# Editing a minibinder against a GrpB family protein

The target was a GrpB family protein from Planctomycetota, possibly a single domain of it.

Target sequence: MTDTVRLMHYDPRWRQEFEQTRSGILHSCLGWVIDVQHIGSTAIGGMIARPVLDVVAAVRDDDDSQQAIAESSDMIEGLNFRRVTTPMWAAEAIVFCKPRSGEETHRVYLTYLDSPFYRSSIAVRDALRSDRELSLRFEETKVTRWRQGAGEPQKYADDKSVFFAHLIEHHGG

The site was formed mostly by helices and adjoining loops, with hydrophobic patches set among charged side chains. A 66-residue, three-helix minibinder engaged it mainly through its second and third helices.

Starting binder: MSFIEYAYENGLFEGLTESEQKAFFIQFEDVFEDIEDSEDEEEKQEVLDLFKEVVKKVKEIRDKNQ

A model of the two together, with the target as the first chain:
Amino acid sequence: MTDTVRLMHYDPRWRQEFEQTRSGILHSCLGWVIDVQHIGSTAIGGMIARPVLDVVAAVRDDDDSQQAIAESSDMIEGLNFRRVTTPMWAAEAIVFCKPRSGEETHRVYLTYLDSPFYRSSIAVRDALRSDRELSLRFEETKVTRWRQGAGEPQKYADDKSVFFAHLIEHHGG
Amino acid sequence: MSFIEYAYENGLFEGLTESEQKAFFIQFEDVFEDIEDSEDEEEKQEVLDLFKEVVKKVKEIRDKNQ
């Protein structure tokens, strides 16, 4: 049981870890990054989640934006992140994982302020934040499935993640 | 049929942009992976219905910000 599933009950230290990550990115990127947002399941108060923080970092979408992305990418990697390949999001976000080696604890999505990805990530987060009853029903679904699962959900998630991205591209729309 | 295919064929992502679909997957990755192994059709439908409620709110937020 414990060997195959990595969900944790909501940990209020996820907010503290996010704020430390935000501060590090804002300072290291020397003003290029102008906004940092907590997204994903760890951003939903009370939600059982994998203990992996999802973070969006945004630069201005102006004449300097390509330089901003390049400089910010270098500086984020200097914070013990490594850039990872994200299939399918060629122009909207560059993805980094921390630590450079070992089990992932943080994921940063570097994008432009008000990009479709930036807006969409926040919208999905806010949809759950705005409806406590709905988020609790998802919490219950996760707990029920977690208790029933004996397999290796993480292994299947990687395969399904690639398949899901492929399905979106072919039907997407 | 996989749950992702089932959800697609039942209109889950209808009217969502590609970016919204990817953001949705990031948010619910663990739910997608858990439900894929279920053989319980009622359970799959319940998850789909919950997902559709979130999609509705995402669309409302998008429309409000325009």
């Amino acid at each position: 049981m414990t060997d195959t599933v990595r969900l944790m009950h909501y940990d209020p230290r996820w907010r503290q870890e996010f704020e430390q990550t935000r501060s590090g990115i804002l300072h290291s990127c020397l003003g290029w990054v102008i906004d940092v947002q907590h997204i994903g399941s760890t951003a939903i108060g009370g939600m059982i989640a994998r203990p992996v923080l999802d973070v969006v970092a945004a630069v201005r979408d102006d004449d300097d934006s390509q330089q901003a992305i390049a400089e910010s990418s270098d500086m984020i990697e200097g914070l013990n992140f490594r850039r990872v390949t994200t299939p399918m999001w060629a122009a909207e976000a560059i993805v980094f994982c921390k630590p450079r080696s070992g089990e992932e604890t943080h994921r940063v999505y570097l994008t432009y302020l008000d990009s479709p990805f930036y807006r969409s990530s926040i919208a999905v987060r806010d949809a759950l934040r705005s409806d406590r009853e709905l988020s609790l029903r998802f919490e219950e679904t996760k707990v029920t499935r977690w208790r029933q699962g004996a397999g290796e959900p993480q292994k299947y998630a990687d395969d399904k993640s690639v398949f899901f991205a492929h399905l979106i591209e072919h039907h997407g729309g | 049929m996989s749950f992702i295919e089932y959800a697609y064929e039942n209109g889950l992502f209808e009217g969502l942009t590609e970016s919204e679909q990817k953001a949705f997957f990031i948010q619910f990755e663990d739910v997608f992976e858990d439900i894929e192994d279920s053989e319980d059709e009622e359970e799959k439908q319940e998850v789909l219905d919950l997902f559709k409620e979130v999609v509705k709110k995402v669309k409302e937020i998008r429309d409000k910000n325009q």

All structures and binding effects here were model predictions, and experiments might show otherwise. Each trial edited the best binder so far, called the reference, beginning with the starting design.

## Trial 1: Ser19Asn/Phe24Trp

The predicted affinity of Ser19Asn/Phe24Trp was far lower than that of the reference. In binder helix 2, Ser19 had hydrogen-bonded to target Glu92 and rested on Pro116, while Phe24 had only grazed target Val124. The variant could not be placed reliably on the target, so no new contacts could explain the loss. Both edits were dropped.

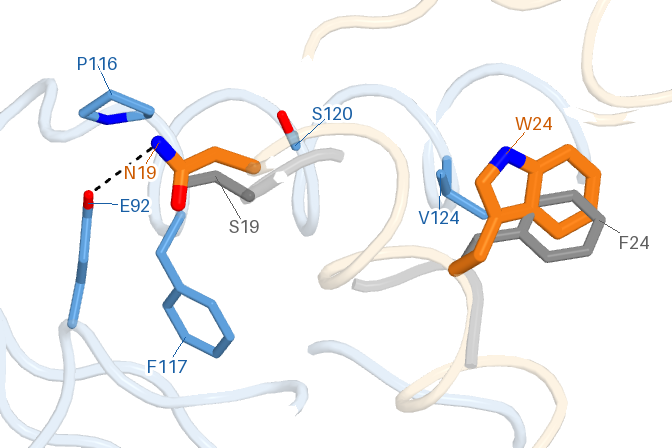
Ser19Asn/Phe24Trp near target Glu92, Pro116 and Val124, with old side chains in gray, new ones in orange and target residues in blue. These views use one predicted model apiece and draw its polar contacts as dashes; the text goes by what most predictions agree on, which may be fewer bonds.

## Trial 2: Thr17Gln/Val58Tyr/Ile61Val

When introduced into the reference, Thr17Gln/Val58Tyr/Ile61Val greatly impaired predicted binding and was discarded. Binder loop position 17 lost its faint contact with target Ser120. In helix 3, Tyr58 met the same target residues as valine, Ala123 and Val124, while the shorter Val61 kept target Ala127 but lost Ala123 and Asp126. Polar links to target Glu92, Ser120 and Asp131 also disappeared, perhaps because the altered side-chain volumes disturbed the binder's seating.

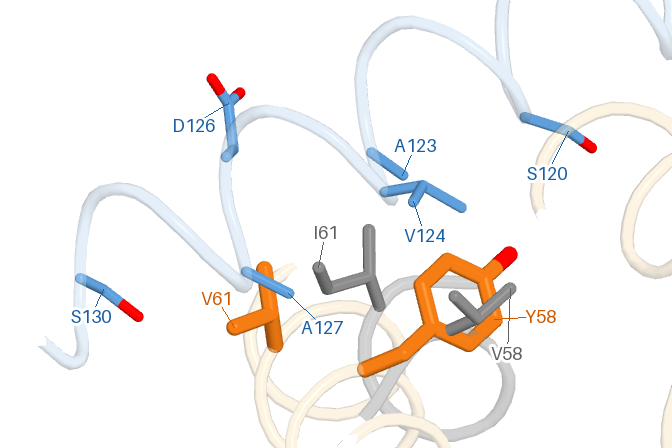
Val58Tyr and Ile61Val beside target Ala123, Val124, Asp126 and Ala127.

## Trial 3: Gln21Thr/Ala23Asn

For Gln21Thr/Ala23Asn, computed affinity fell sharply, and the reference stood. In binder helix 2, Thr21 reached target Phe164, where glutamine had lacked a stable partner. Ala23 had sat against target Ser120 and Ser121; Asn23 hydrogen-bonded to both and to the Phe117 backbone. Binder Glu20 lost its backbone hydrogen bond to target Ser120. The contacts, mostly gains, did not readily explain the result, though burying an amide can cost more than its hydrogen bonds repay.

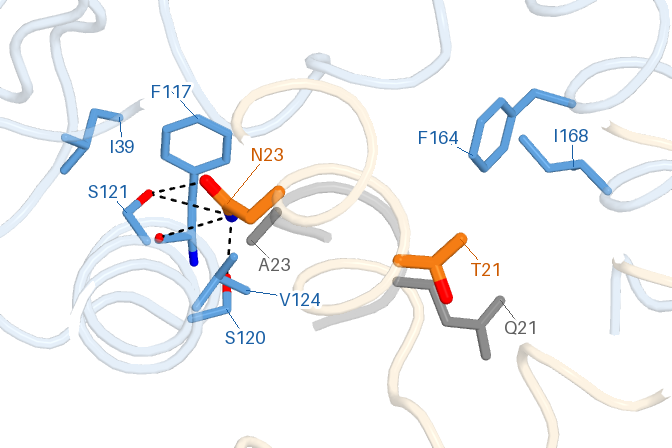
Gln21Thr/Ala23Asn with target Phe117, Ser120, Ser121 and Phe164.

## Trial 4: Ser38Asp

Ser38Asp versus the reference: weaker in the model, and not kept. Binder loop residue Ser38 had brushed target Arg145, whereas Asp38 held no lasting contact. Binder Asp34 lost its backbone hydrogen bond to that arginine, binder Glu43 stopped packing against it, and binder Glu33 lost its salt bridge to target Arg50. Another carboxylate in an already acidic stretch may have distorted the loop.

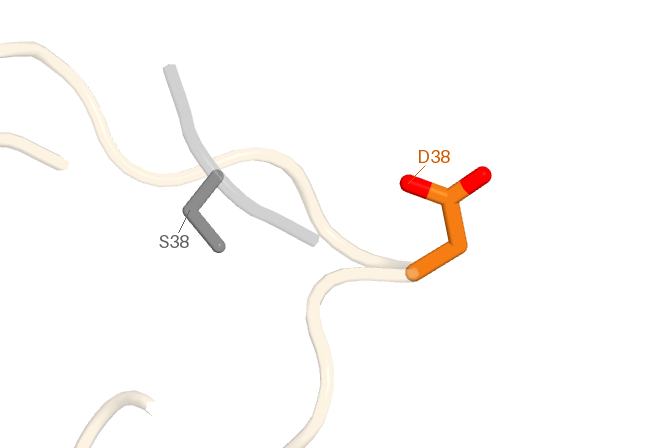
Ser38Asp, with the old binder laid onto the new pose and no target residue near enough to draw.

## Trial 5: Ser19Asn

Ser19Asn was expected to bind less tightly than the reference and was set aside. Asn19 lay against target Pro116 and Phe117 but lacked serine's hydrogen bond to Glu92, suggesting that the short hydroxyl suited that carboxylate better. The loss was smaller than in trial 1, so Phe24Trp had probably added a penalty there.

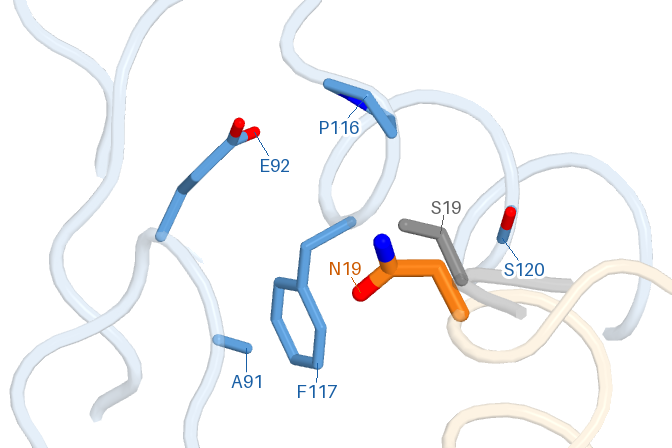
Ser19Asn beside target Glu92, Pro116 and Phe117.

## Trial 6: Ala23Tyr/Glu36Asp

The modelled affinity of Ala23Tyr/Glu36Asp was lower than that of the reference, which was retained. Binder position 36 had no stable contact before or after. Tyr23 added target Phe117 and Val124 to alanine's partners, but binder Ile26 lost target Tyr109 and Phe117, and binder Ser19 exchanged its hydrogen bond to target Glu92 for others. The large ring may have displaced its neighbours.

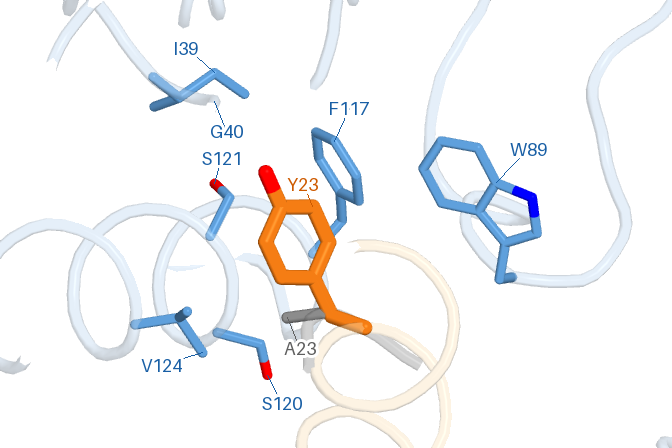
Ala23Tyr among target Phe117, Ser120, Ser121 and Val124.

## Trial 7: Phe24Leu/Gln27Asn/Glu29Val

Introducing Phe24Leu/Gln27Asn/Glu29Val severely weakened predicted binding, and none of these helix 2 edits was kept. Leu24, like phenylalanine, only skimmed target Val124. Asn27 retained target Gly40, Ser41 and Val124 but no longer reached Leu128. Val29 traded a marginal contact with target Arg50 for packing against Tyr156. Binder Ile26 also lost target Tyr109, and binder Glu33 its salt bridge to Arg50. Shortening position 27 was a plausible cause, though not isolated.

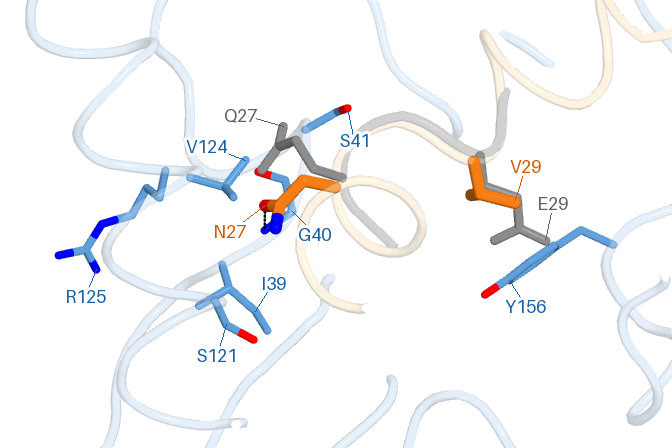
Gln27Asn and Glu29Val with target Gly40, Ser41, Val124 and Tyr156.

## Trial 8: Lys22Glu/Asp37Asn

For Lys22Glu/Asp37Asn, predicted affinity rose, and the variant became the reference. In binder helix 2, Glu22 stayed against target Trp89 but lost lysine's hydrogen bond to the Met88 backbone. Loop residue Asn37 gave up a faint contact with target Arg145, and binder Glu29 gained target Lys160. These small changes did not clearly explain the gain, and neither edit could be credited alone.

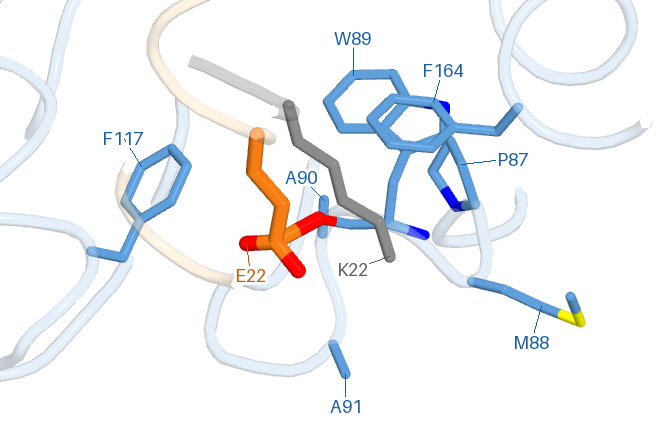
Lys22Glu near target Met88, Trp89 and Phe117.

## Trial 9: Gln27Ala/Glu33Asp

Gln27Ala/Glu33Asp versus the reference: much weaker by prediction, and discarded. Binder Ala27 kept the backbone hydrogen bond to target Ser41 but lost glutamine's contacts with Gly40, Val124 and Leu128. Binder Glu33, which in this reference lay against target Tyr156 and Phe163, became an aspartate that scarcely reached Arg50. Binder Glu29 also lost its salt bridge to target Lys160. Empty space around position 27 probably contributed.

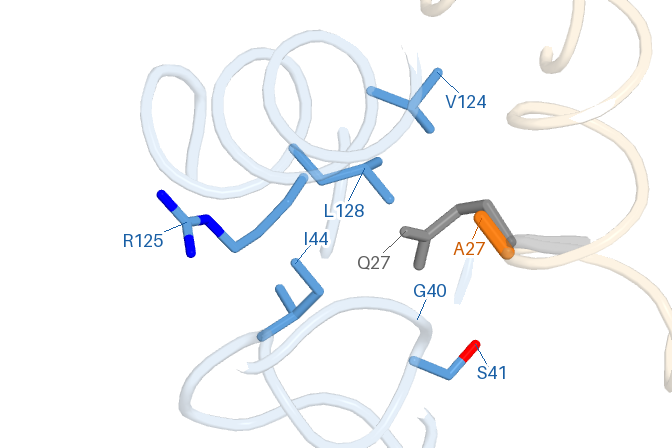
Gln27Ala with target Gly40, Ser41, Val124 and Leu128.

## Trial 10: Tyr8Trp/Glu33Tyr/Val58Tyr

Tyr8Trp/Glu33Tyr/Val58Tyr was expected to bind far less tightly, so the reference stayed. In binder helix 1, Trp8 lost target Leu167 and a hydrogen bond to the His170 backbone. Tyr33 added target Ala157 and Lys160. Tyr58 added target Ala127, but binder Ile61 lost Ala123, as position 61 had in trial 2. Tyrosine may have been too bulky at 58, although the other edits confounded that reading.

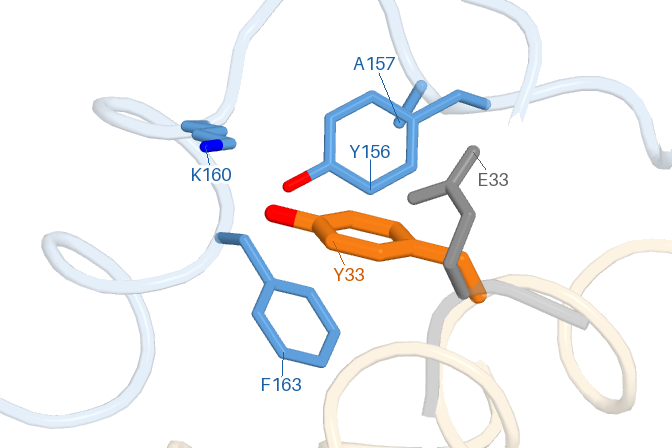
Glu33Tyr against target Tyr156, Ala157, Lys160 and Phe163.

## Trial 11: Glu22Ala/Leu50Gln/Val58Thr

The computed affinity of Glu22Ala/Leu50Gln/Val58Thr was lower than that of the reference, and the edits were dropped. Ala22 kept target Trp89 and added Phe117. In binder helix 3, Leu50 had covered target Leu134, Arg137 and Phe138; Gln50 kept only Phe138 and hydrogen-bonded to Thr141. Thr58 retained valine's partners. Contacts with target Lys160, His166 and His170 were lost elsewhere. Polar groups probably suited this largely hydrophobic face of helix 3 poorly.

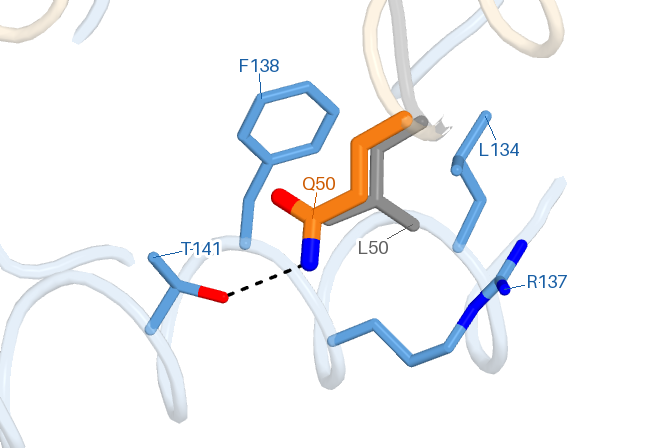
Leu50Gln beside target Leu134, Arg137, Phe138 and Thr141.

## Trial 12: Asp34Leu

When introduced alone, Asp34Leu improved predicted binding and was carried forward. Near the end of binder helix 2, Asp34 had engaged only target Arg145. Leu34 gave up that salt bridge, preserved the packing and backbone hydrogen bond, and reached target Val5, Lys142, Trp146 and Ala150. Binder Phe13 also gained target Phe163. Burying nonpolar surface, including the aliphatic stems of lysine and arginine, apparently outweighed the ion pair.

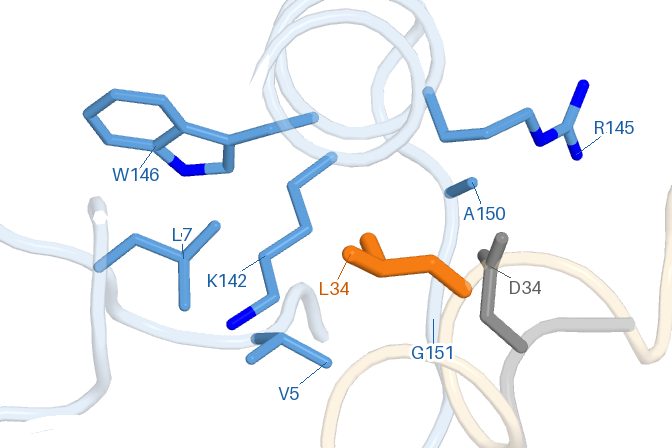
Asp34Leu among target Val5, Lys142, Arg145, Trp146 and Ala150.

## Trial 13: Tyr8Val/Gln21Ile/Gln27Met

For Tyr8Val/Gln21Ile/Gln27Met, modelled affinity rose, and all three edits entered the reference. Binder position 8 left target His166 and His170 for Phe163. Ile21 settled against target Phe163, Phe164 and Leu167, where glutamine had only grazed Leu167. Met27 lost the hydrogen bonds to target Gly40 and Ser41 but packed against both, kept Val124 and Leu128, and added Ile44 and Arg125. Fuller hydrophobic packing was the likely benefit, with each edit's share unknown.

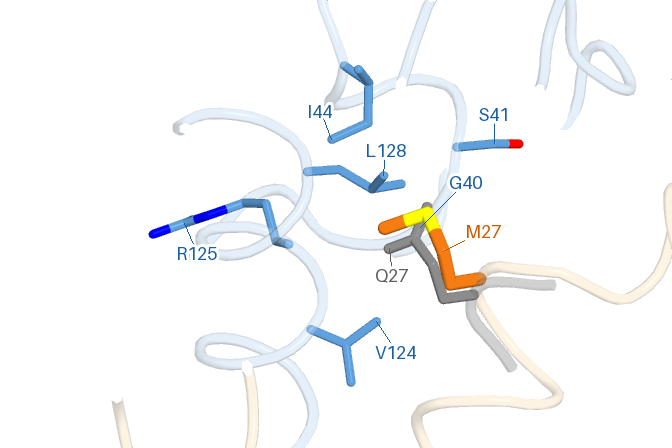
Gln27Met among target Gly40, Ser41, Ile44, Val124, Arg125 and Leu128.

## Trial 14: Glu36Tyr

Glu36Tyr versus the reference: about equivalent in the model, and not adopted. At the end of binder helix 2, Glu36 had lain against target Lys155 and Tyr156, forming a salt bridge with the lysine while close to the like-charged Asp159. Tyr36 packed against all three. Removing an attraction and a repulsion together may have cancelled out.

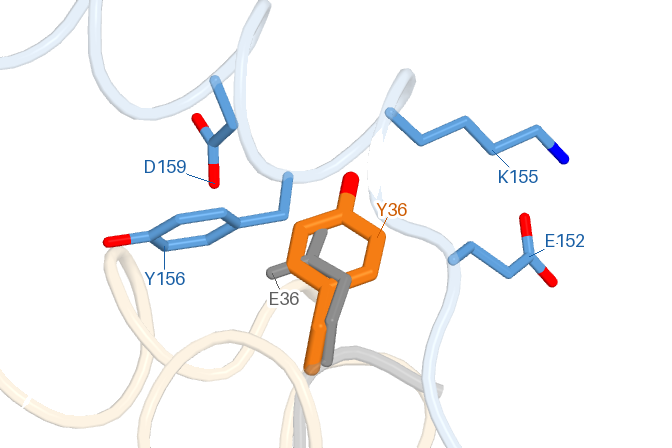
Glu36Tyr beside target Lys155, Tyr156 and Asp159.

## Trial 15: Glu33Arg/Glu43Asp/Ile61Val

Glu33Arg/Glu43Asp/Ile61Val was predicted to bind less tightly than the reference and was discarded. Binder Glu33 had formed a salt bridge with target Arg50; Arg33 put a positive charge there instead and lost target Glu152 and Pro153. In helix 3, Asp43 kept the salt bridge to target Arg145 without the packing, and Val61 lost target Asp126 and Ala127. Repulsion and reduced packing could both have contributed.

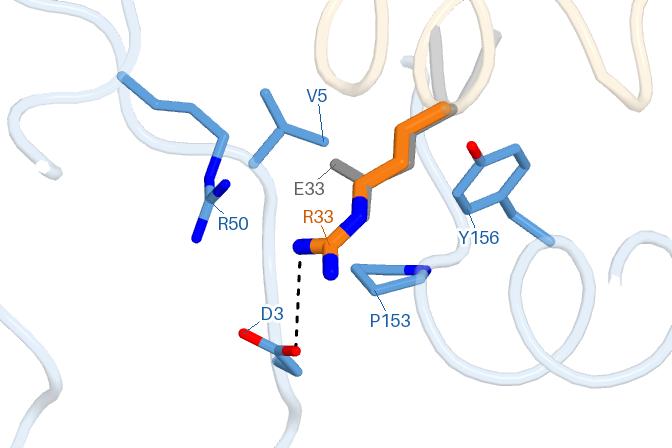
Glu33Arg near target Val5, Arg50, Pro153 and Tyr156.

## Trial 16: Ile4Tyr/Ile26Val/Met27Ser

The predicted affinity of Ile4Tyr/Ile26Val/Met27Ser was far below that of the reference, which remained in place. In binder helix 1, Ile4 had contacted target Tyr156, Asp159, Lys160 and Phe163, whereas Tyr4 found no stable partner. Val26 lost target Asp54, and Ser27 kept only target Val124. The binder shifted on the target, plausibly because helices 1 and 2 lost anchors together.

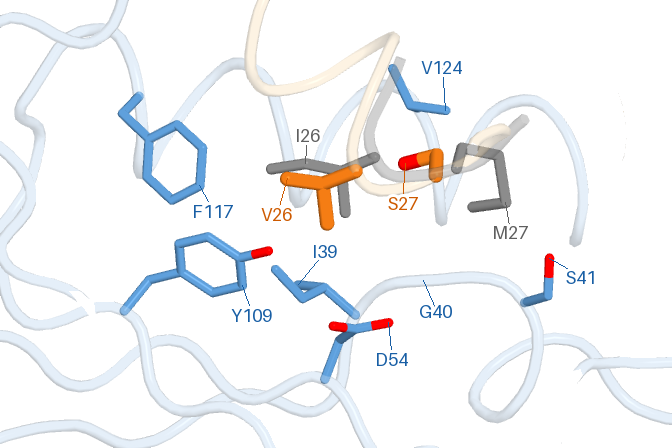
Ile26Val and Met27Ser with target Gly40, Asp54, Tyr109, Phe117 and Val124.

## Trial 17: Ala23Leu/Phe25Trp/Asp30Ser

Introducing Ala23Leu/Phe25Trp/Asp30Ser impaired computed binding, and these helix 2 edits were dropped. Leu23 added target Phe117 and Val124, and Trp25 kept phenylalanine's partners while hydrogen-bonding to target Tyr156. Ser30 replaced a salt bridge to target Lys142 with a hydrogen bond and lost Leu7. Binder Glu20 and Ile21 lost packing against target Ser120 and Phe164, respectively. Crowding, the missing charge or both may have been responsible.

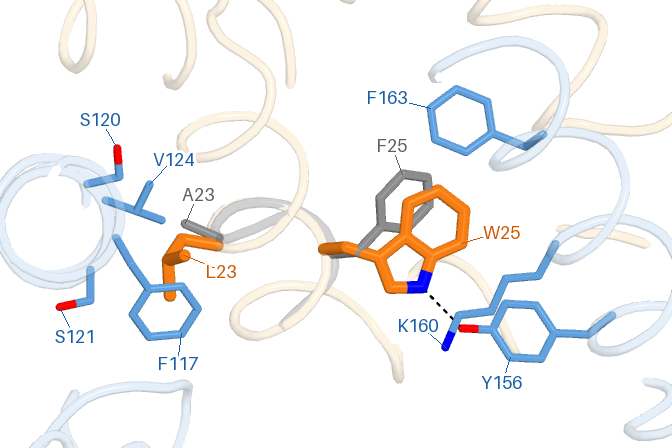
Ala23Leu and Phe25Trp with target Phe117, Ser120, Ser121, Tyr156 and Phe163.

## Trial 18: Glu22Val

For Glu22Val, predicted affinity stayed about level, and the reference kept glutamate. Val22 retained target Trp89 and Phe117 and exchanged Ala90 for Phe164. A negative charge therefore seemed unnecessary here, hinting that the gain in trial 8 came from removing lysine or from Asp37Asn.

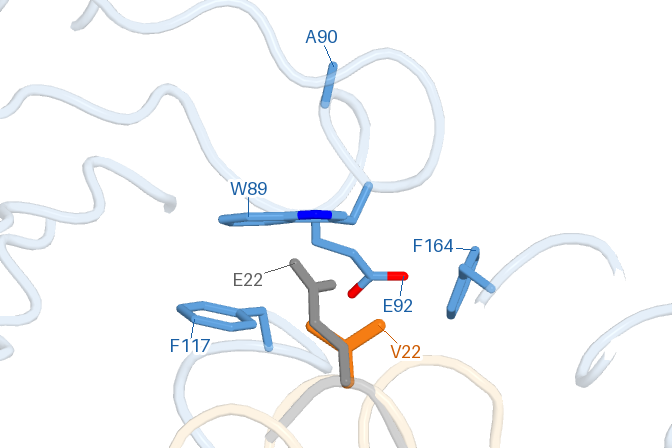
Glu22Val near target Trp89, Ala90, Phe117 and Phe164.

## Trial 19: Glu33Asp

Glu33Asp versus the reference: roughly equivalent by prediction, and not carried forward. Asp33 kept target Val5, Pro153 and Tyr156 and still hydrogen-bonded to the Glu152 backbone, but lost the Arg50 salt bridge, which thus appeared dispensable. This pointed toward Gln27Ala as the main liability in trial 9, although the reference had changed since.

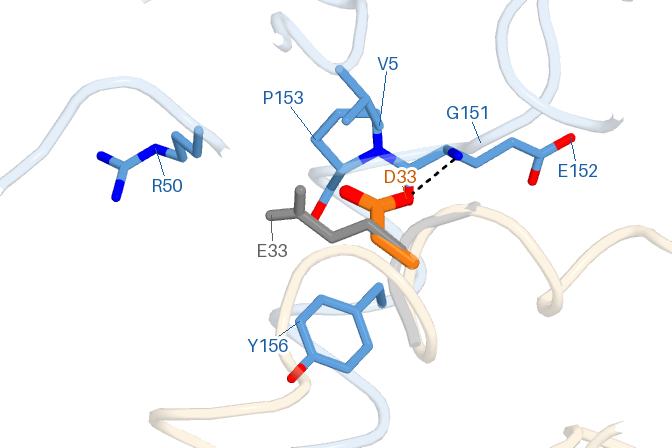
Glu33Asp with target Val5, Arg50, Glu152, Pro153 and Tyr156.

## The resulting design

The best design came from trial 13 and carried Tyr8Val/Gln21Ile/Lys22Glu/Gln27Met/Asp34Leu/Asp37Asn. Its predicted binding was far better than that of the starting design, and its interface was modelled with confidence.

Final binder: MSFIEYAVENGLFEGLTESEIEAFFIMFEDVFELIENSEDEEEKQEVLDLFKEVVKKVKEIRDKNQ

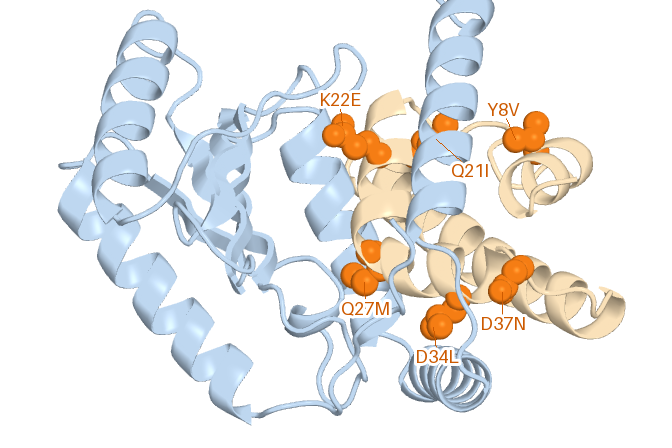
The whole final complex, with the target in pale blue, the binder in pale orange and side chains that differ from the start as orange spheres.

## What the predictions favored

Binder helix 2 carried most of the interface, and the predictions favored nonpolar side chains where it faced hydrophobic target surface. The clearest case, tested alone, was leucine at 34, between target Val5, Lys142, Arg145 and Trp146. Combined edits supported a long methionine at 27, reaching target Ile44, Val124 and Leu128, and branched hydrophobic residues at 8 and 21 around target Phe163, a patch also covered by binder Ile4 and Phe25. On helix 3, the favored designs kept Leu50, Val58 and Ile61 against the target stretch from Ala123 to Phe138.

Among polar contacts, the predictions favored binder Ser19 facing target Glu92 and, less certainly, binder Asp30 facing target Lys142. Binder position 22 accepted glutamate or valine, 33 either acidic residue, and 36 glutamate or tyrosine.

The predictions disfavored asparagine at binder position 19 and aspartate at 38. On evidence from combined edits only, they also argued against enlarging Ala23, shortening positions 27 or 61, placing tyrosine at 4 or 58, making the helix 3 contact face polar, and putting arginine at 33 beside target Arg50. Extra contacts alone did not ensure a predicted gain, particularly when neighbouring residues lost theirs.